# Mutational analysis of a minibinder against a Marinobacter DUF2384 protein

The target is a DUF2384 domain-containing protein from Marinobacter.

Target sequence: MTEIKVTCQKLASRISEKLELSADEQYQLFSAASQGIDRDSGGRGLDQIKVSYVLGILIAVYICFSDPKRAVQHLRRPNSDFPFDGRSPLDLMMTGTEGLRLTRKYFDEKAQPLGKDDPVYKWALNSILSD

Starting binder: MIDFKKEAEKVKNIEDVFKFLELVLGEPSKEGVKKIEEVIESLDKDKLSEDQINLLTFAYAIALLAYKESQ

Co-folded model of the target and the binder:
């Protein structure tokens, strides 16, 4: 169990690296409301629900664009579609869990399916987890 | 003996993710990762909520990363 929680922290770090997040962006995306920055040792300062949604979004945009750099750039560009309404997807994601859910839904509809023996899905996940 | 499909369908929160991973993995292994893949592929995604799909994807990623880090 403790090893799994350490792995959760490492997963958040890998996602942060692939999204090229600043320290402030990491805090906004992953911070648990009640725990603050001085509590991010061993995963206890992280909102694991938020980490899980950000992972899902990153998988979906990797699938949509088939190019990690373009996928990440897309998340930072203003988007006029609902639910972004002129905000970047990353800006909406940083507003909280509901913003994450709306963003996940948007990109899942574009990326289509999860999870089968889809080589593109496996490529996306392995690319995110790689050094 | 253990019906991992039924266990995956019970996952509704982060605590359930940790319980599911403990049940399936034991120790990080290629076989554990493959088992989680097979379970997820067997599920009817149309019957799962968005939160359930999210949590199972998260479980899979944790298992895969844990295996990668153990090598």
């Amino acid at each position: 169990m403790t090893e799994i929680k350490v792995t959760c922290q490492k997963l958040a770090s890998r996602i942060s690296e692939k999204l090229e997040l600043s320290a402030d962006e990491q805090y906004q995306l992953f911070s648990a409301a009640s725990q603050g920055i001085d509590r991010d040792s061993g995963g206890r300062g992280l909102d694991q629900i938020k980490v899980s949604y950000v992972l899902g979004i990153l998988i979906a945009v990797y699938i949509c664009f088939s190019d990690p750099k373009r996928a990440v750039q897309h998340l930072r560009r203003p988007n006029s579609d609902f639910p972004f309404d002129g905000r970047s997807p990353l800006d909406l994601m940083m507003t909280g869990t509901e913003g994450l859910r709306l963003t996940r839904k948007y990109f899942d509809e574009k990326a289509q399916p999860l999870g089968k023996d889809d080589p593109v899905y496996k490529w996306a996940l392995n690319s995110i987890l790689s050094d | 003996m253990i019906d991992f499909k039924k266990e995956a369908e019970k996952v509704k929160n982060i605590e359930d993710v940790f319980k599911f991973l403990e049940l399936v993995l034991g120790e990080p292994s290629k076989e554990g990762v493959k088992k989680i893949e097979e379970v997820i592929e067997s599920l009817d995604k149309d019957k799962l909520s968005e939160d359930q799909i999210n949590l199972l994807t998260f479980a899979y990623a944790i298992a895969l990363l844990a295996y990668k880090e153990s090598q």

All structures and binding outcomes described here are computed, and none has been tested by experiment.

## Helices 3 and 4 of the binder

With leucine 65 to isoleucine and lysine 68 to phenylalanine, the binder is predicted to bind far less avidly. Leu65, on helix 4, lies against target Thr7, Lys10, Leu11 and Leu129, whereas isoleucine, which branches nearer the backbone, misses Lys10. Phe68 finds no lasting partner where Lys68 rests on target Leu129. Either loss could contribute, and the starting design remains the incumbent.

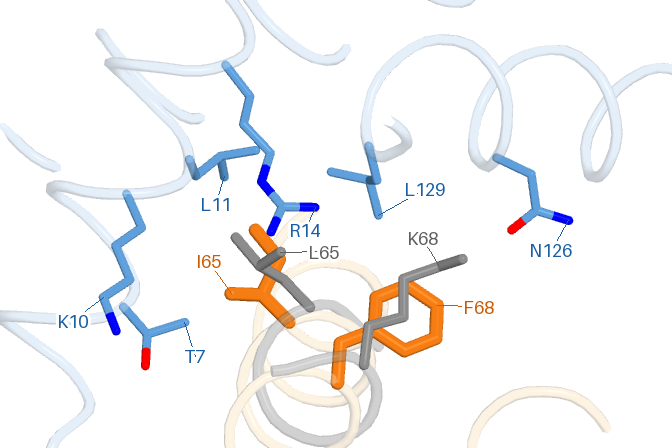
Leucine 65 to isoleucine and lysine 68 to phenylalanine, with old side chains gray, new ones orange and target residues, including Lys10 and Leu129, blue. Here and below, any dashes link polar atoms that lie close in one sampled model; the discussion ignores those that don't recur across predictions.

The variant combining glutamate 41 to aspartate with threonine 57 to tyrosine gives a predicted gain in affinity and becomes the incumbent. Thr57 only grazes the target, but the larger Tyr57 lies against target Lys116, a contact that the shortened residue 41 gives up. Binder Ala61 also meets target Leu125. Added packing may explain the gain, since Asp41 stays near the like charge of target Asp117.

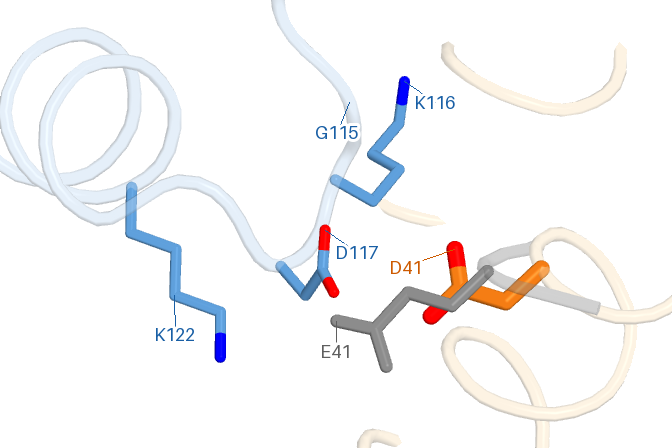
Glutamate 41 to aspartate, with target Lys116, Asp117 and Lys122.

If serine 42 to alanine and isoleucine 62 to methionine are applied, binding is expected to fall sharply. Position 42 has no stable contact in either form, and Met62 keeps target Thr7 and Cys8 while adding Ile4. Elsewhere, binder Phe18 and Asn54 lose packing against target Cys8 and Ser52, respectively. The mutated residues' own contacts do not explain the fall.

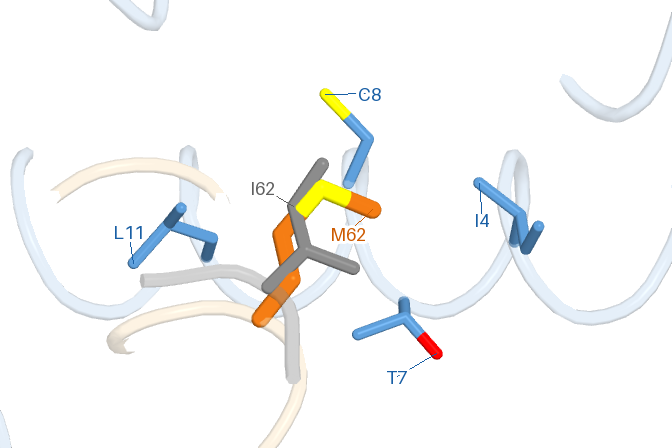
Isoleucine 62 to methionine, with target Ile4, Thr7 and Cys8.

With glutamate 50 to aspartate and leucine 64 to isoleucine, the modelled hold on the target loosens greatly. Position 50, previously almost free, now brings a negative charge near target Asp108, and Ile64 keeps target Leu129 but loses Leu125. The binder shifts, and its Asp51 loses a salt bridge to target Arg101, so the cost may extend beyond the mutated sites.

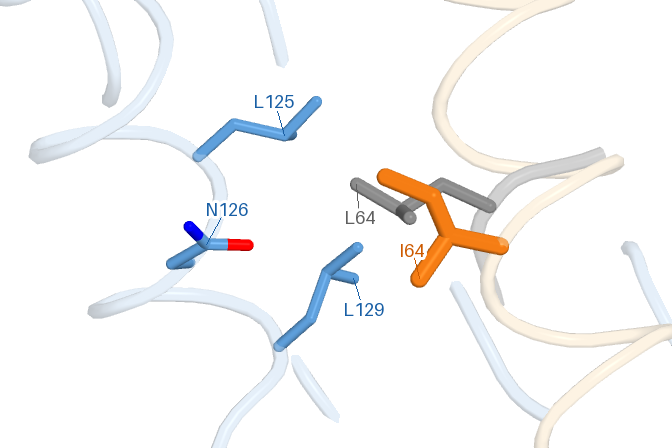
Leucine 64 to isoleucine, with target Leu125, Asn126 and Leu129.

With glutamate 37 to serine and leucine 65 to aspartate, the binder is expected to bind much less avidly. Ser37 forfeits a salt bridge to target Lys122. Asp65 gains one with target Lys10 but leaves Thr7 and Leu11, and a carboxylate probably suits this partly hydrophobic patch poorly.

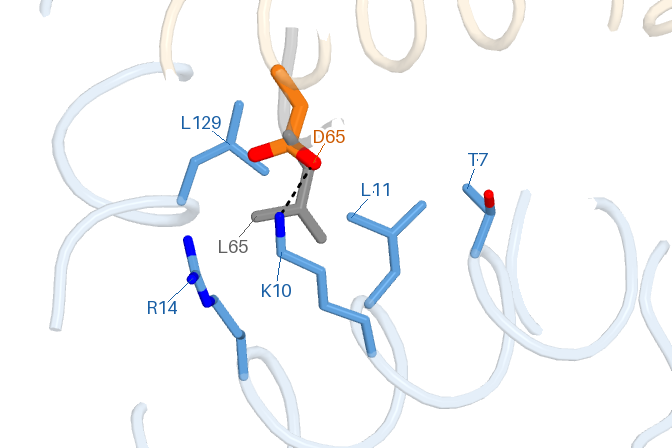
Leucine 65 to aspartate, with target Thr7, Lys10, Leu11 and Leu129.

The variant carrying aspartate 41 to asparagine, aspartate 51 to glutamate, tyrosine 60 to phenylalanine and leucine 65 to methionine has about the same predicted affinity, and the incumbent stands. Asn41 removes a like charge near target Asp117, and Phe60 preserves packing with target Tyr121 and Leu125. Glu51, however, loses the hydrogen bond to target Tyr53 and the bridge to Arg101, while Met65 loses target Thr7. Benefits and costs may cancel.

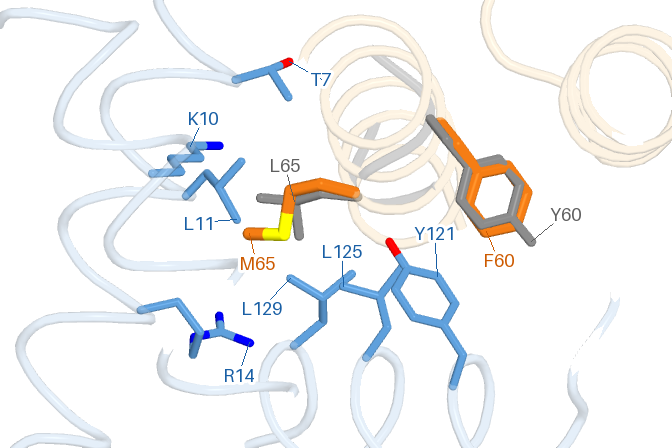
Leucine 65 to methionine and tyrosine 60 to phenylalanine, with target Lys10, Tyr121, Leu125 and Leu129.

## The surfaces around target Ile4 and Ser52

If leucine 21 to glutamine and tyrosine 60 to tryptophan are introduced, predicted binding drops steeply. Polar Gln21 all but loses the contact that leucine makes with target Ile4, and the bulkier Trp60 exchanges target Tyr121 for Lys122. The binder moves and forms new salt bridges, which apparently do not compensate for lost contacts at its Phe18 and Asp51.

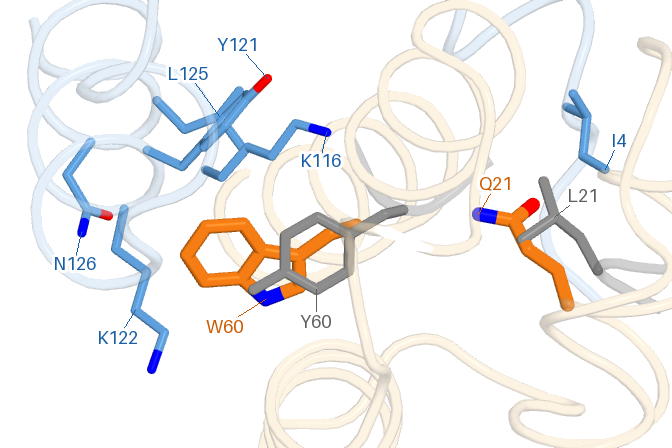
Tyrosine 60 to tryptophan and leucine 21 to glutamine, with target Ile4, Tyr121, Lys122 and Leu125.

With leucine 21 to tyrosine and asparagine 54 to glycine, the computed hold loosens. Tyr21 still meets target Ile4. Gly54, lacking a side chain, gives up hydrogen bonds to target Ser52 and Arg104 and packing against Ser52 and Tyr53. Binder Asp51 also loses its hydrogen bond to that tyrosine, so weaker engagement there is a plausible cause.

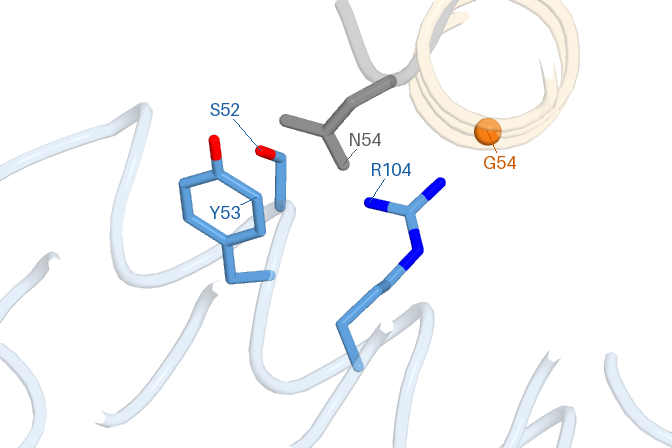
Asparagine 54 to glycine, with target Ser52, Tyr53 and Arg104.

The variant with asparagine 54 to aspartate, tyrosine 57 to threonine, phenylalanine 58 to glycine and tyrosine 60 to leucine shows a large predicted loss of affinity. Asp54 forms a salt bridge with target Arg104 but releases Ser52. Thr57 and Gly58 only skim the surface, and Leu60 trades target Tyr121 for Lys116. Removing three aromatic rings together may strip away too much packing.

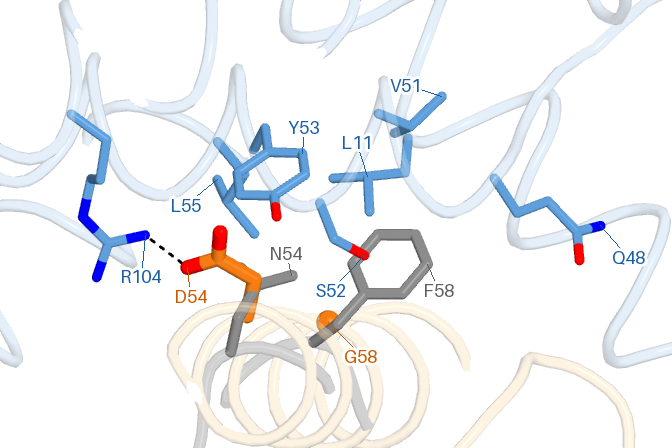
Asparagine 54 to aspartate and phenylalanine 58 to glycine, with target Leu11, Ser52, Tyr53 and Arg104.

If asparagine 54 to isoleucine, leucine 55 to valine, tyrosine 57 to glutamine and leucine 65 to tryptophan are applied, binding is predicted to decline severely. In the incumbent, these positions reach target residues including Ser52, Lys116 and Leu11. The variant cannot be placed reliably on the target, so there are no new contacts to interpret.

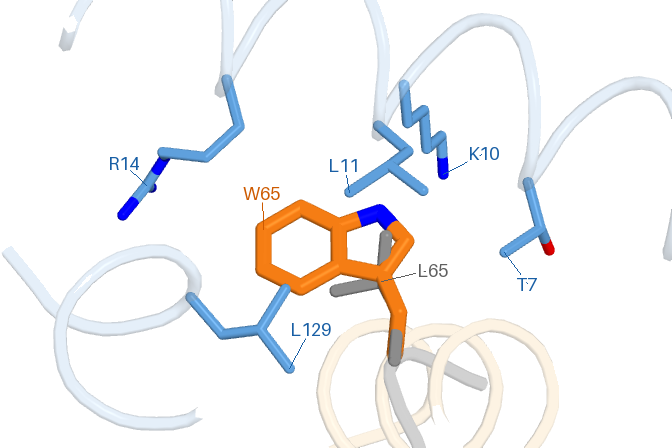
Leucine 65 to tryptophan, with target Thr7, Lys10, Leu11 and Leu129.

With phenylalanine 18 to valine and leucine 21 to aspartate, the modelled binder binds far less avidly. Phe18 spans target Met1, Ile4, Lys5 and Cys8, whereas Val18 reaches only Ile4, which Asp21 scarcely contacts. Both mutations take hydrophobic surface away from the target's first helix, the likely source of the loss.

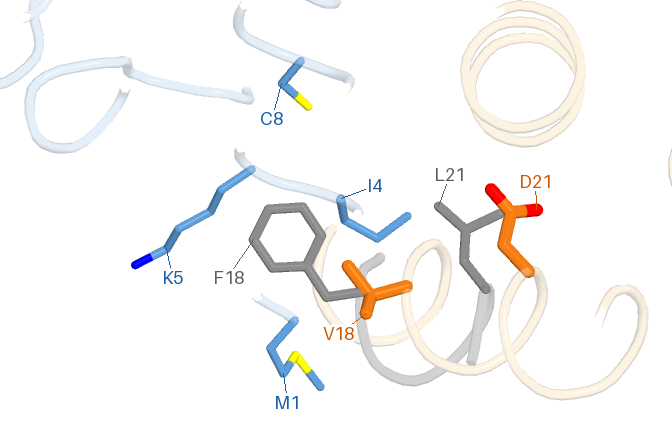
Phenylalanine 18 to valine and leucine 21 to aspartate, with target Met1, Ile4, Lys5 and Cys8.

The variant pairing glycine 26 to lysine with phenylalanine 58 to glycine gains predicted affinity and becomes the incumbent. Lys26 has no persistent target contact, and Gly58 abandons the ring's packing against target Leu11, Val51 and Ser52. The gain may instead arise on helix 2, where binder Glu22 now engages target Thr2 and Ile4 and binder Leu25 meets target Glu3, although binder Ile14 disengages. Lysine could stabilize that helix, or removing the ring could let the binder settle differently.

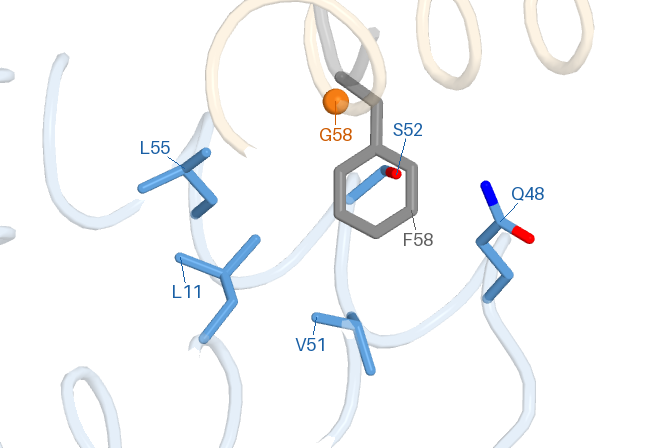
Phenylalanine 58 to glycine, with target Leu11, Val51 and Ser52.

## Helix 4 from target Tyr53 to Leu129

If leucine 21 to tyrosine and asparagine 54 to histidine are added, computed binding falls far below that of the new incumbent. Tyr21 retains target Ile4, but binder Phe18 loses it. His54 keeps a hydrogen bond to target Arg104 while dropping those to the backbone of Ile49 and Tyr53. Either larger ring may fit its site less well.

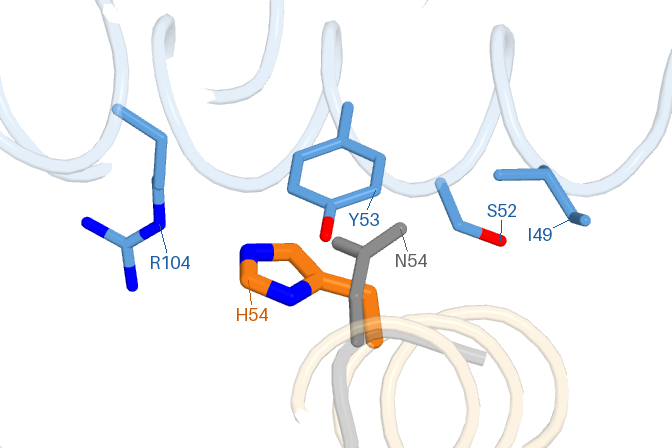
Asparagine 54 to histidine, with target Ile49, Ser52, Tyr53 and Arg104.

With aspartate 51 to phenylalanine and isoleucine 62 to arginine, the predicted hold loosens markedly. Phe51 touches target Ile49 but loses the polar links to Tyr53 and Arg101. Arg62 leaves target Cys8 and forms hydrogen bonds to Gln48 and the Ile4 backbone, which may not repay placing a charge among nonpolar groups.

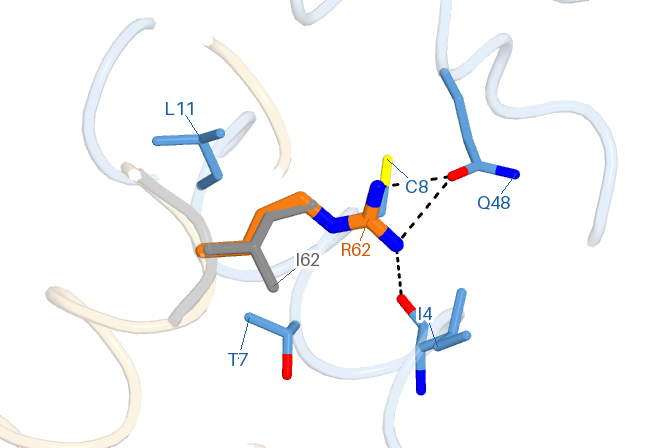
Isoleucine 62 to arginine, with target Ile4, Cys8, Leu11 and Gln48.

With glutamate 50 to aspartate and leucine 65 to methionine, the binder is expected to bind less avidly. Position 50 remains peripheral, and Met65 keeps the same partners as leucine. Binder Glu69 loses its salt bridge to target Arg14, as in the earlier Met65 variant, suggesting an indirect cost of methionine here.

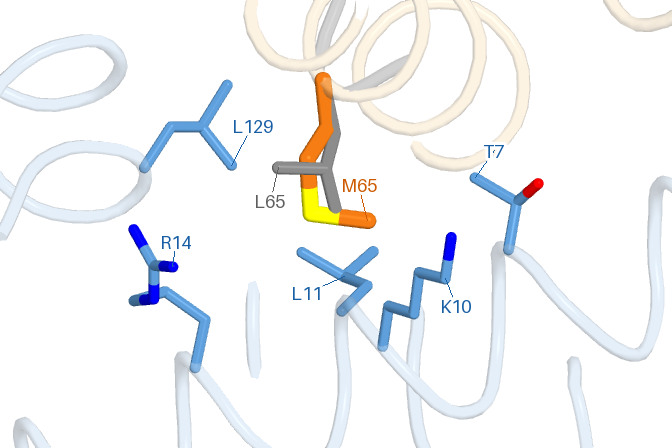
Leucine 65 to methionine, with target Lys10, Leu11, Arg14 and Leu129.

The variant combining asparagine 54 to alanine, tyrosine 60 to histidine, isoleucine 62 to methionine and leucine 64 to isoleucine yields a predicted affinity gain and is carried forward. Ala54 sheds asparagine's hydrogen bonds but, unlike glycine, still lies against target Tyr53. His60 and Ile64 both release target Leu125, while Met62 adds target Ile4. Binder Glu22, Leu25 and Glu50 gain contacts with target Ile4, Thr7 and Tyr53, respectively, which may outweigh the losses. Met62 and Ile64 each appear earlier in much poorer variants, so their effects probably depend on the surrounding sequence.

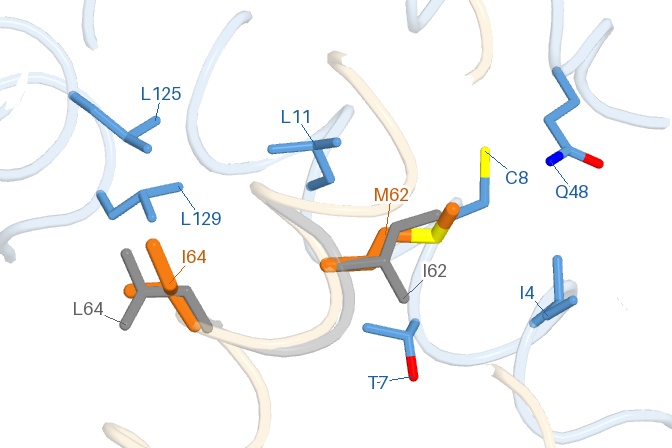
Isoleucine 62 to methionine and leucine 64 to isoleucine, with target Ile4, Cys8, Leu125 and Leu129.

## The interface as a whole

This last variant is the best overall and is predicted to bind far better than the starting design. It carries Lys26, Asp41, Ala54, Tyr57, Gly58, His60, Met62 and Ile64.

Final binder: MIDFKKEAEKVKNIEDVFKFLELVLKEPSKEGVKKIEEVIDSLDKDKLSEDQIALLYGAHAMAILAYKESQ

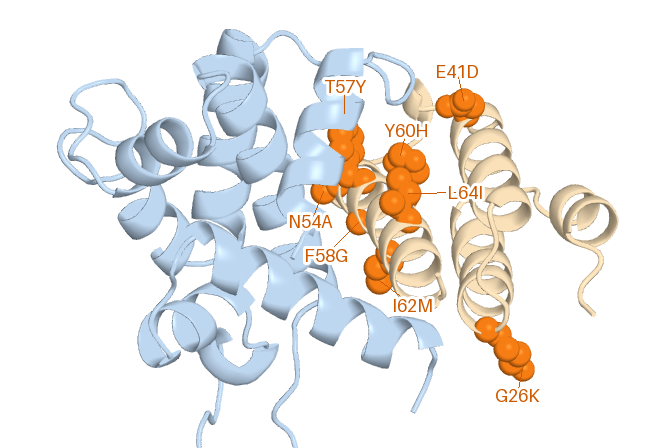
The final complex, with the target pale blue, the binder pale orange and side chains that differ from the start as orange spheres.

The predictions favor hydrophobic coverage of the target's first helix. Binder Phe18, Leu21, Leu25 and Met62 gather around target Ile4, with binder Glu22 supplying hydrogen bonds alongside. Farther along, they favor leucine at binder position 65, spanning target Leu11 and Leu129, an aliphatic residue at 64, and an acid at 69 paired with target Lys10 and Arg14.

Elsewhere, the preferred design offers Asp51 to target Tyr53 and Arg101, aromatic Tyr57 to target Arg104 and Tyr121, and Asp41 and His60 to target Lys116. Small residues at binder positions 54 and 58 are accommodated in some combinations only.

Because no mutation is tested alone, advice on single positions remains an inference. The predictions disfavor variants that shrink binder Phe18, make position 21 polar or aromatic, put a charge at 62 or 65, or remove the rings at 57, 58 and 60 together.